# Side-chain swaps in a minibinder against a bacterial endonuclease/exonuclease/phosphatase domain

The starting design was a helical minibinder of 69 residues, and its target was a bacterial endonuclease/exonuclease/phosphatase domain-containing protein, possibly just one domain of it.

Target sequence: MNLPAYNLRVATYNIHKGVQGIGLARRLEIHNLGHAIEQLDADIVCLQEVRKMNRQAEARFERWPELPQADFLAPEGYTAVYETNAITRHGEHGNALLTRWPVIRTGHQDISDHRFEQRGLLHVVIEVEGRPVHAIVVHLGLIKGSRVRQVARLREFIEREVPAGEAVVVAGDFNDWGARMRYAMNAMGLRDTSDLRGPRTLTYPSRLPVAQLDFVYGRQLEPVACSVPRGPIWARMSDHLPLVADFALA

Starting binder: SKFDEIMAALRAVRSGAELRKVLRDTYKHWREFSDEQREEFKAALREARERLGEDYEPVRAFAESFLRA

Here is the predicted structure of the unmutated complex.
Amino acid sequence: MNLPAYNLRVATYNIHKGVQGIGLARRLEIHNLGHAIEQLDADIVCLQEVRKMNRQAEARFERWPELPQADFLAPEGYTAVYETNAITRHGEHGNALLTRWPVIRTGHQDISDHRFEQRGLLHVVIEVEGRPVHAIVVHLGLIKGSRVRQVARLREFIEREVPAGEAVVVAGDFNDWGARMRYAMNAMGLRDTSDLRGPRTLTYPSRLPVAQLDFVYGRQLEPVACSVPRGPIWARMSDHLPLVADFALA
Amino acid sequence: SKFDEIMAALRAVRSGAELRKVLRDTYKHWREFSDEQREEFKAALREARERLGEDYEPVRAFAESFLRA
């Protein structure tokens, strides 16, 4: 049977724990984020700064969901996978992945570089059109030295956990001003989807984007487009905009 | 019908982004279409290719897979 290529859509979105604003003017944005995530129509949604729970936020916001954020945000028919990066006095937060395709297995690895930032790799193997796709969610550190070491740990993880012929997507908040990690990622065979001909894909800050901090890299996946949703609704829900990558999967 | 909606959208596209959206929607229903409908879609897709010119290039790999299907 001769079918067209499948358009695999992967989005990454730092959701800022579902809350925006400062002080007493803080707003719960998690419900708007749920609608926005559905609008992306993505096969895989990689999320950073996701709360499993937080007692202080629960006490502050009357409409704080009873479910962990990853489960709350998952559209109908999606599976949510969450792994904690940080345990704090009031709660836990980390990375998540939402997908409309079956999850084969999950994994994680601590990639914290120093005691003031807890970071992890969330690894989810997903069966897409009968093929395994390895999705790795990242949220890299704020210090360049830390990011360099974290990318080295990512390389080691991929070498250990991903068979050579299987597709990989690495998506997340790289905190990578000027795409300085692109060379190291390319050395792993991972291509930056925003390094295609087209408009600039600025993701930060959401109200006046001047930098790209969020990236989707692919290996054994043909990148065909990369975009950033624009508009006032997107500007208010998080301090990052989502990045949406399209791949051809033959 | 869904086919009629897709064909109207395809004939109206003016950008690669609009074409990508149509192609994603078409993929979801491709198995439901008849051989005659698929050939009509391909003809309209070739017309969109001509209409878009360079705006077709970002979606070429995806769009051409439909022409070969």
């Amino acid at each position: 049977m001769n079918l067209p290529a499948y358009n695999l859509r992967v989005a990454t979105y730092n959701i800022h724990k579902g809350v925006q604003g400062i002080g007493l003017a803080r707003r719960l944005e998690i419900h708007n984020l749920g609608h926005a995530i559905e609008q992306l129509d993505a096969d895989i949604v990689c999320l950073q700064e996701v709360r499993k729970m937080n007692r202080q936020a629960e006490a502050r916001f009357e409409r704080w969901p009873e479910l962990p954020q990853a489960d709350f945000l998952a559209p109908e028919g999606y599976t949510a996978v969450y792994e904690t990066n940080a345990i704090t006095r009031h709660g836990e937060h980390g990375n998540a992945l939402l997908t409309r395709w079956p999850v084969i297995r999950t994994g994680h690895q601590d990639i914290s570089d120093h005691r003031f930032e807890q970071r992890g790799l969330l690894h989810v193997v997903i069966e897409v059109e009968g093929r395994p796709v390895h999705a790795i969610v990242v949220h890299l550190g704020l210090i360049k030295g830390s990011r360099v070491r974290q990318v080295a740990r990512l390389r080691e993880f991929i070498e250990r956990e991903v068979p050579a012929g299987e597709a990989v997507v690495v998506a997340g908040d790289f905190n990578d001003w000027g795409a300085r990690m692109r060379y190291a990622m390319n050395a792993m065979g991972l291509r930056d989807t925003s390094d295609l001909r087209g408009p600039r894909t600025l993701t930060y800050p959401s109200r006046l984007p001047v930098a790209q901090l969020d990236f989707v890299y692919g290996r054994q996946l043909e990148p065909v487009a990369c975009s950033v949703p624009r508009g006032p609704i997107w500007a208010r829900m998080s301090d990052h905009l989502p990045l949406v990558a399209d791949f051809a999967l033959a | 019908s869904k086919f009629d909606e897709i064909m109207a959208a395809l004939r109206a596209v003016r950008s690669g982004a609009e074409l990508r959206k149509v192609l994603r929607d078409t993929y979801k229903h491709w198995r439901e279409f008849s051989d005659e409908q698929r050939e009509e879609f391909k003809a309209a897709l070739r017309e969109a290719r001509e209409r878009l010119g360079e705006d077709y290039e970002p979606v070429r790999a995806f769009a051409e897979s439909f022409l070969r299907a």

All structures and effects described here came from calculations on the interface, with no experimental measurement.

The binder lay across the target's N-terminal segment and neighbouring strands. From its second helix, R20 hydrogen-bonded to target N7, R24 formed a salt bridge with target D41, and Y27 rested against target P4, A5 and Y6 while hydrogen-bonding to target E129. Binder W30 and R31 covered the target's P4 and L3, respectively. The binder's fourth helix approached the same stretch through F62, S65 and F66.

Each step made one swap in the best design so far, called the reference.

## 1. R to Q at position 20

Swapping R for Q in the second helix made predicted binding much stronger. The arginine had hydrogen-bonded to target N7 and leaned against target D246. Glutamine hydrogen-bonded to both and also touched target V224. Its shorter, neutral side chain can both donate and accept hydrogen bonds, which probably suited this polar pair.

Elsewhere, binder V59 and F62 gained contact with target V224, and binder A61 with target E222. Binder R24 lost its hydrogen bond to the backbone of target N7, and binder K28 no longer sat near the like-charged target R100. The Q20 design became the reference.

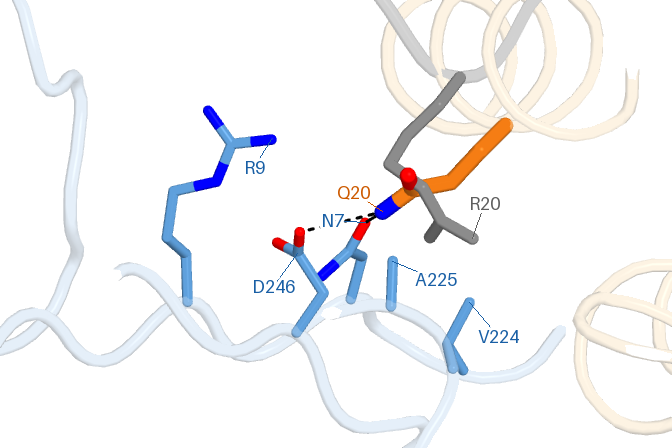
R to Q at binder position 20, with the old side chain in gray, the new one in orange and target N7, R9, V224, A225 and D246 in blue. The close-ups each come from a single predicted structure, whose polar contacts are dashed; the text counts only contacts that most of the models share.

## 2. P to I at position 58

Predicted affinity fell when isoleucine replaced this loop proline. P58 had only grazed target R197, P223 and V224, and isoleucine made similarly faint contact with target V224 and A225. These contacts explained little, but proline's ring restricts the backbone and may have helped shape the loop. The reference kept P58.

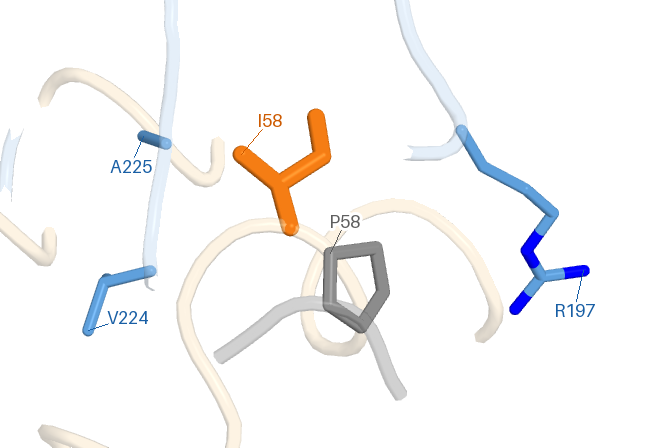
P to I at binder position 58, beside target R197, V224 and A225.

## 3. S to I at position 65

This variant underperformed badly in silico. In the fourth helix, S65 had nestled against target P4 and A5 and hydrogen-bonded to the backbone of A5. With isoleucine, the binder could not be placed reliably on the target. A bulkier side chain with no hydroxyl would plausibly crowd this spot and forfeit the bond, and the swap was dropped.

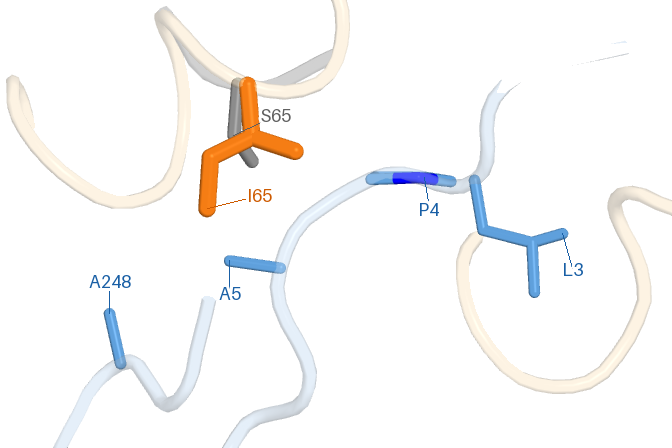
S to I at binder position 65, overlaid on the earlier design's pose, with target L3, P4, A5 and A248.

## 4. V to I at position 59

Going from V to I strengthened predicted binding. Both side chains reached from the binder's loop to target V224, so the contact partner was unchanged. Isoleucine keeps valine's branching and adds a carbon, which may have filled the space against this hydrophobic neighbour more completely. The new reference carried Q20 and I59.

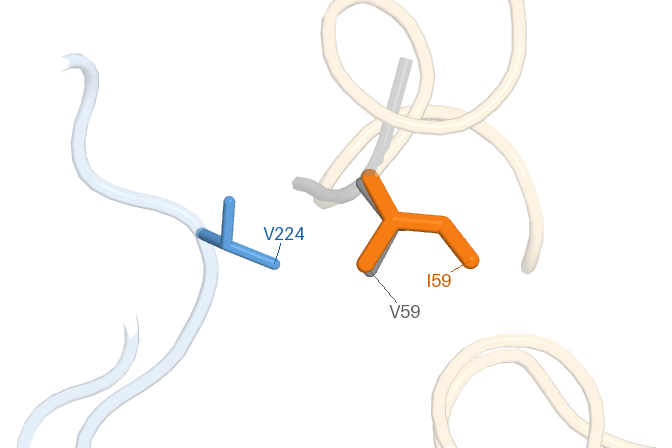
V to I at binder position 59, next to target V224.

## 5. P to Y at position 58

With tyrosine in place of P58, predicted affinity fell steeply. The proline had only brushed target V224, yet the variant had no dependable docked arrangement. As with isoleucine, losing proline's backbone constraint may have mattered, and the large aromatic ring may have been harder still to accommodate. Proline stayed.

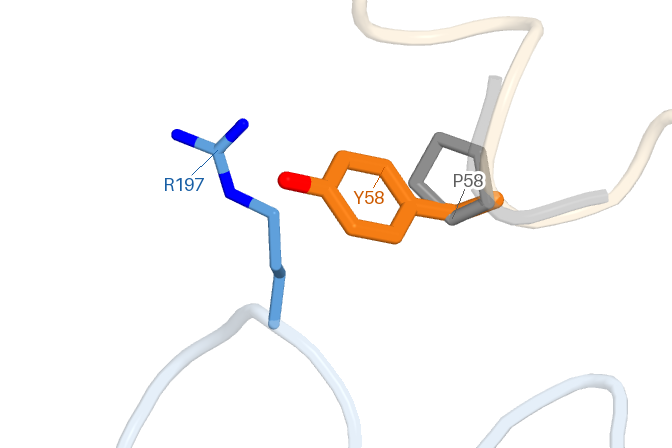
P to Y at binder position 58, superimposed on the earlier design's pose, near target R197.

## 6. R to M at position 68

Predicted binding was far weaker after this swap near the end of the fourth helix. R68 had made only glancing contact with target N2, but with methionine the binder's placement became uncertain. So small a contact did not explain the loss, although a positive charge near a helix's C-terminus can help stabilise it. R68 was retained.

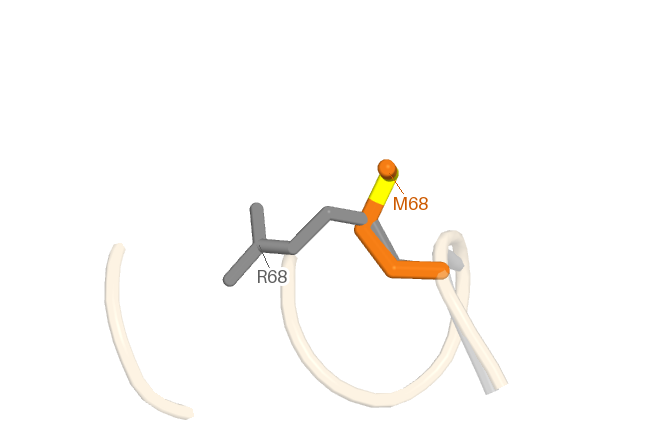
R to M at binder position 68, shown on the earlier design's pose, with no target residue close enough to draw.

## 7. Q to M at position 20

The methionine variant underperformed the reference by a wide margin in silico. M20 still touched target N7, V224 and D246, but glutamine's hydrogen bonds to N7 and D246 were gone. A new hydrogen bond from binder R24 to target N7 did not make up the difference. Together with step 1, this suggested that the site rewarded bonding to both polar partners, which only glutamine had achieved. Q20 remained.

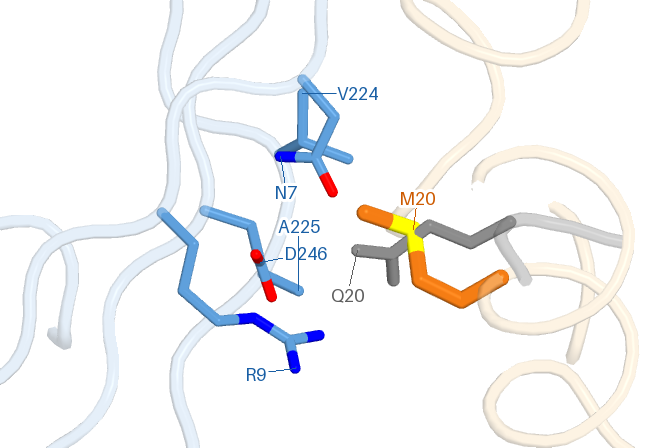
Q to M at binder position 20, among target N7, R9, V224, A225 and D246.

## 8. R to N at position 31

Changing R to N in the second helix lowered predicted affinity. Arginine had lain along target M1 and L3, whereas asparagine scarcely reached them. The carbon chain of arginine can serve as a hydrophobic surface, so reach probably mattered more than charge beside these nonpolar residues. The reference was unchanged.

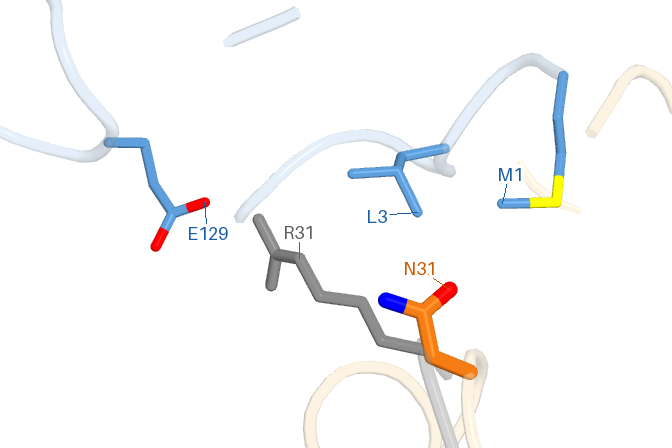
R to N at binder position 31, with target M1, L3 and E129.

## 9. S to W at position 65

Tryptophan here weakened predicted binding sharply. Serine's snug fit against target P4 and A5, including its bond to the A5 backbone, gave way to a complex that could not be modelled with confidence. Isoleucine had fared similarly, supporting the inference that this position needed a small hydrogen-bonding side chain. S65 was kept.

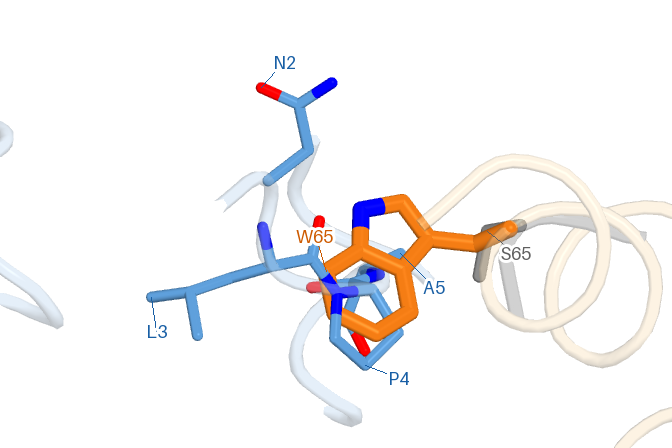
S to W at binder position 65, placed on the earlier design's pose, alongside target N2, L3, P4 and A5.

## 10. F to S at position 66

A large fall in predicted affinity followed the swap from F to S. From the fourth helix, F66 had pressed against target P4, and the serine variant had no well-defined position on the target. Aromatic rings pair well with proline rings, and serine offers little nonpolar surface in exchange. The swap was discarded.

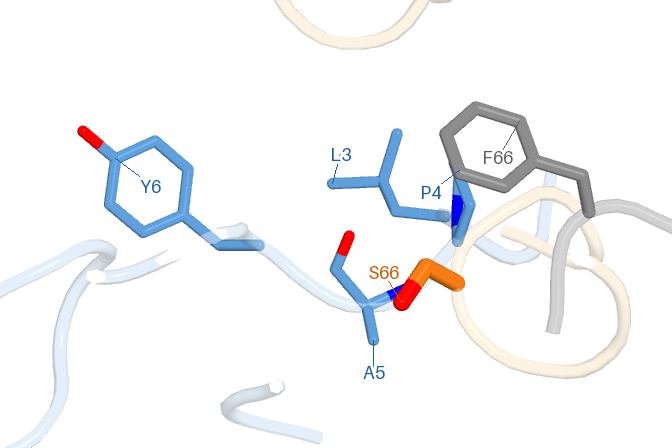
F to S at binder position 66, overlaid on the earlier design's pose, with target L3, P4, A5 and Y6.

## 11. K to P at position 28

The proline variant outperformed the reference in silico. Neither K28 nor P28 kept up any contact with the target, so the contacts left this result unexplained. Proline usually disrupts helices, and here it may have subtly reshaped the second helix beside Y27, though that was conjecture. P28 joined Q20 and I59 in the reference.

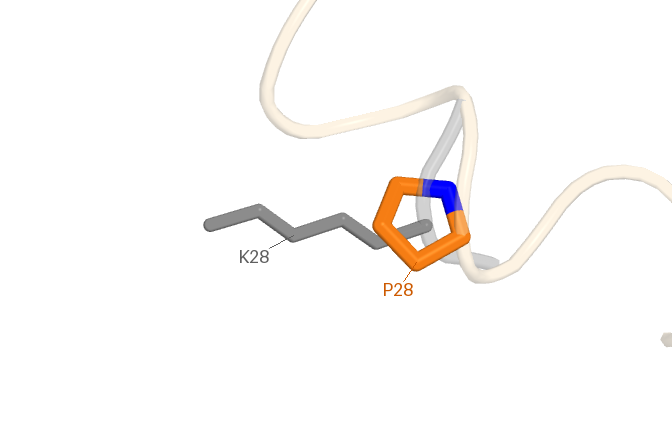
K to P at binder position 28, with no target residue near enough to be shown.

## 12. Y to E at position 27

Predicted binding became much weaker with glutamate in place of tyrosine. Y27 had spread across target P4, A5, Y6 and E129, hydrogen-bonding to the last, whereas the variant could not be docked convincingly. Glutamate removed the aromatic surface and would have put a negative charge near target E129, and either change could have been responsible. Y27 stayed.

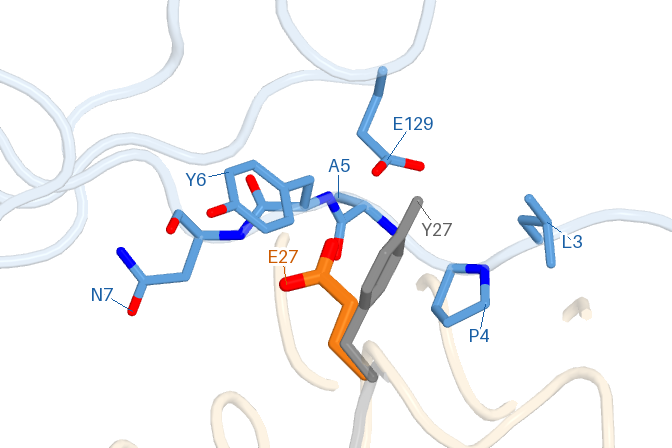
Y to E at binder position 27, superimposed on the earlier design's pose, with target L3, P4, A5, Y6, N7 and E129.

## 13. A to R at position 12

This swap left predicted affinity essentially unchanged. Position 12 lay in the first helix, where neither alanine nor arginine consistently touched the target, so the added length and charge presumably had nothing to engage. The reference kept A12.

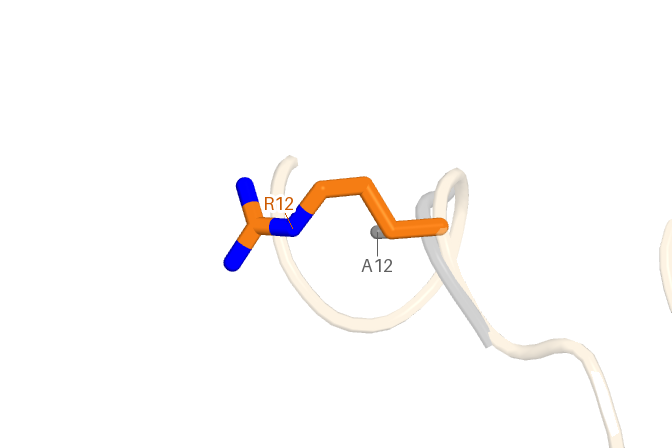
A to R at binder position 12, where no target residue lies close enough to draw.

## 14. F to M at position 66

With M at this position, the design fell well short of the reference in silico. Phenylalanine's contact with target P4 was again given up, and again no trustworthy binding arrangement emerged. Since methionine is sizeable and hydrophobic, this result and the serine one suggested that the flat, rigid ring itself mattered. F66 was retained.

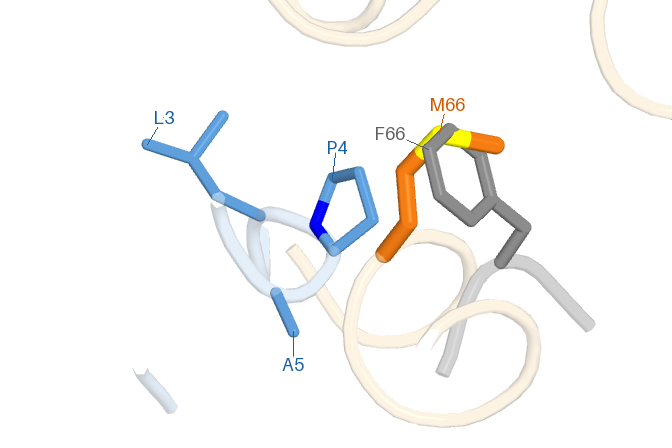
F to M at binder position 66, shown on the earlier design's pose, beside target L3, P4 and A5.

## 15. F to M at position 62

Replacing F62 with methionine greatly reduced predicted affinity. From the fourth helix, the ring had spanned target A5, N7, V224 and A248, linking the N-terminal segment to nearby strands. The variant's position on the target was unresolved, perhaps because a narrower, flexible chain could not cover that broad patch. The reference kept F62.

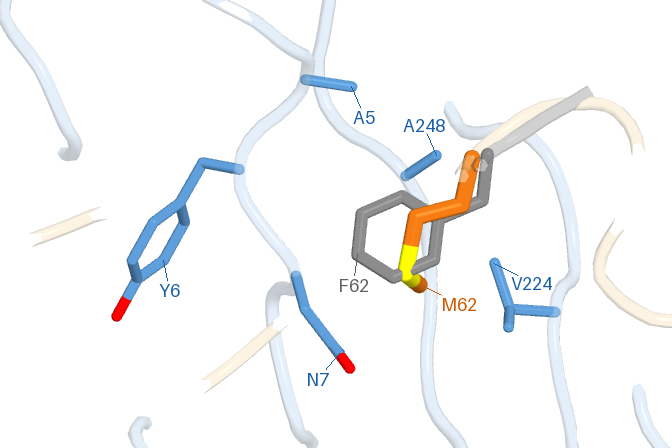
F to M at binder position 62, placed on the earlier design's pose, with target A5, Y6, N7, V224 and A248.

## The final design and what the target wants

The best design combined R to Q at position 20, V to I at position 59 and K to P at position 28. Its interface was modelled with confidence, and its predicted binding was much stronger than that of the starting design.

Final binder: SKFDEIMAALRAVRSGAELQKVLRDTYPHWREFSDEQREEFKAALREARERLGEDYEPIRAFAESFLRA

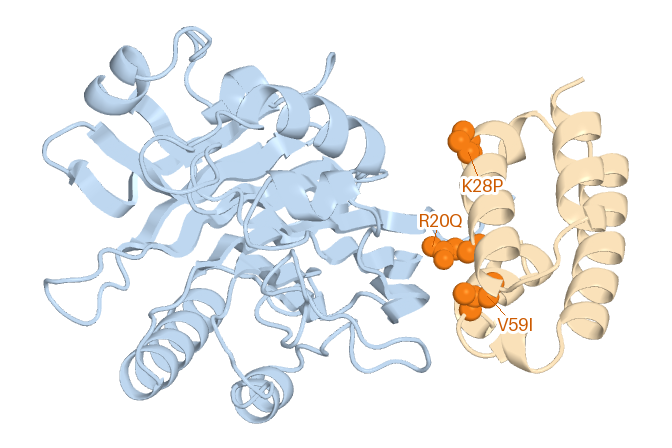
The whole final complex, with the target in pale blue, the binder in pale orange and the side chains that differ from the start as orange spheres.

The predictions favored aromatic rings at binder positions 27, 62 and 66, covering the target's P4 to N7 stretch and the adjoining V224 and A248. They also favored glutamine at 20 to bridge target N7 and D246, a small serine at 65 to bond with the target's A5 backbone, isoleucine at 59 against target V224, and a long side chain at 31 along target M1 and L3. Binder P28, P58 and R68 were preferred for reasons the contacts did not reveal.

Other modelled contacts were never tested by a swap: binder R24 formed salt bridges with target D41 and D43 despite lying near the like-charged R9 and R100, and binder E54 paired with target R197. Binder W30 and A69 touched target P4, and binder R38 touched target M1.

The changes to avoid, according to the predictions, were adding bulk at 65, removing the hydrogen-bonding group at 20, shortening 31, replacing P58 or R68, and giving up the rings at 27, 62 or 66.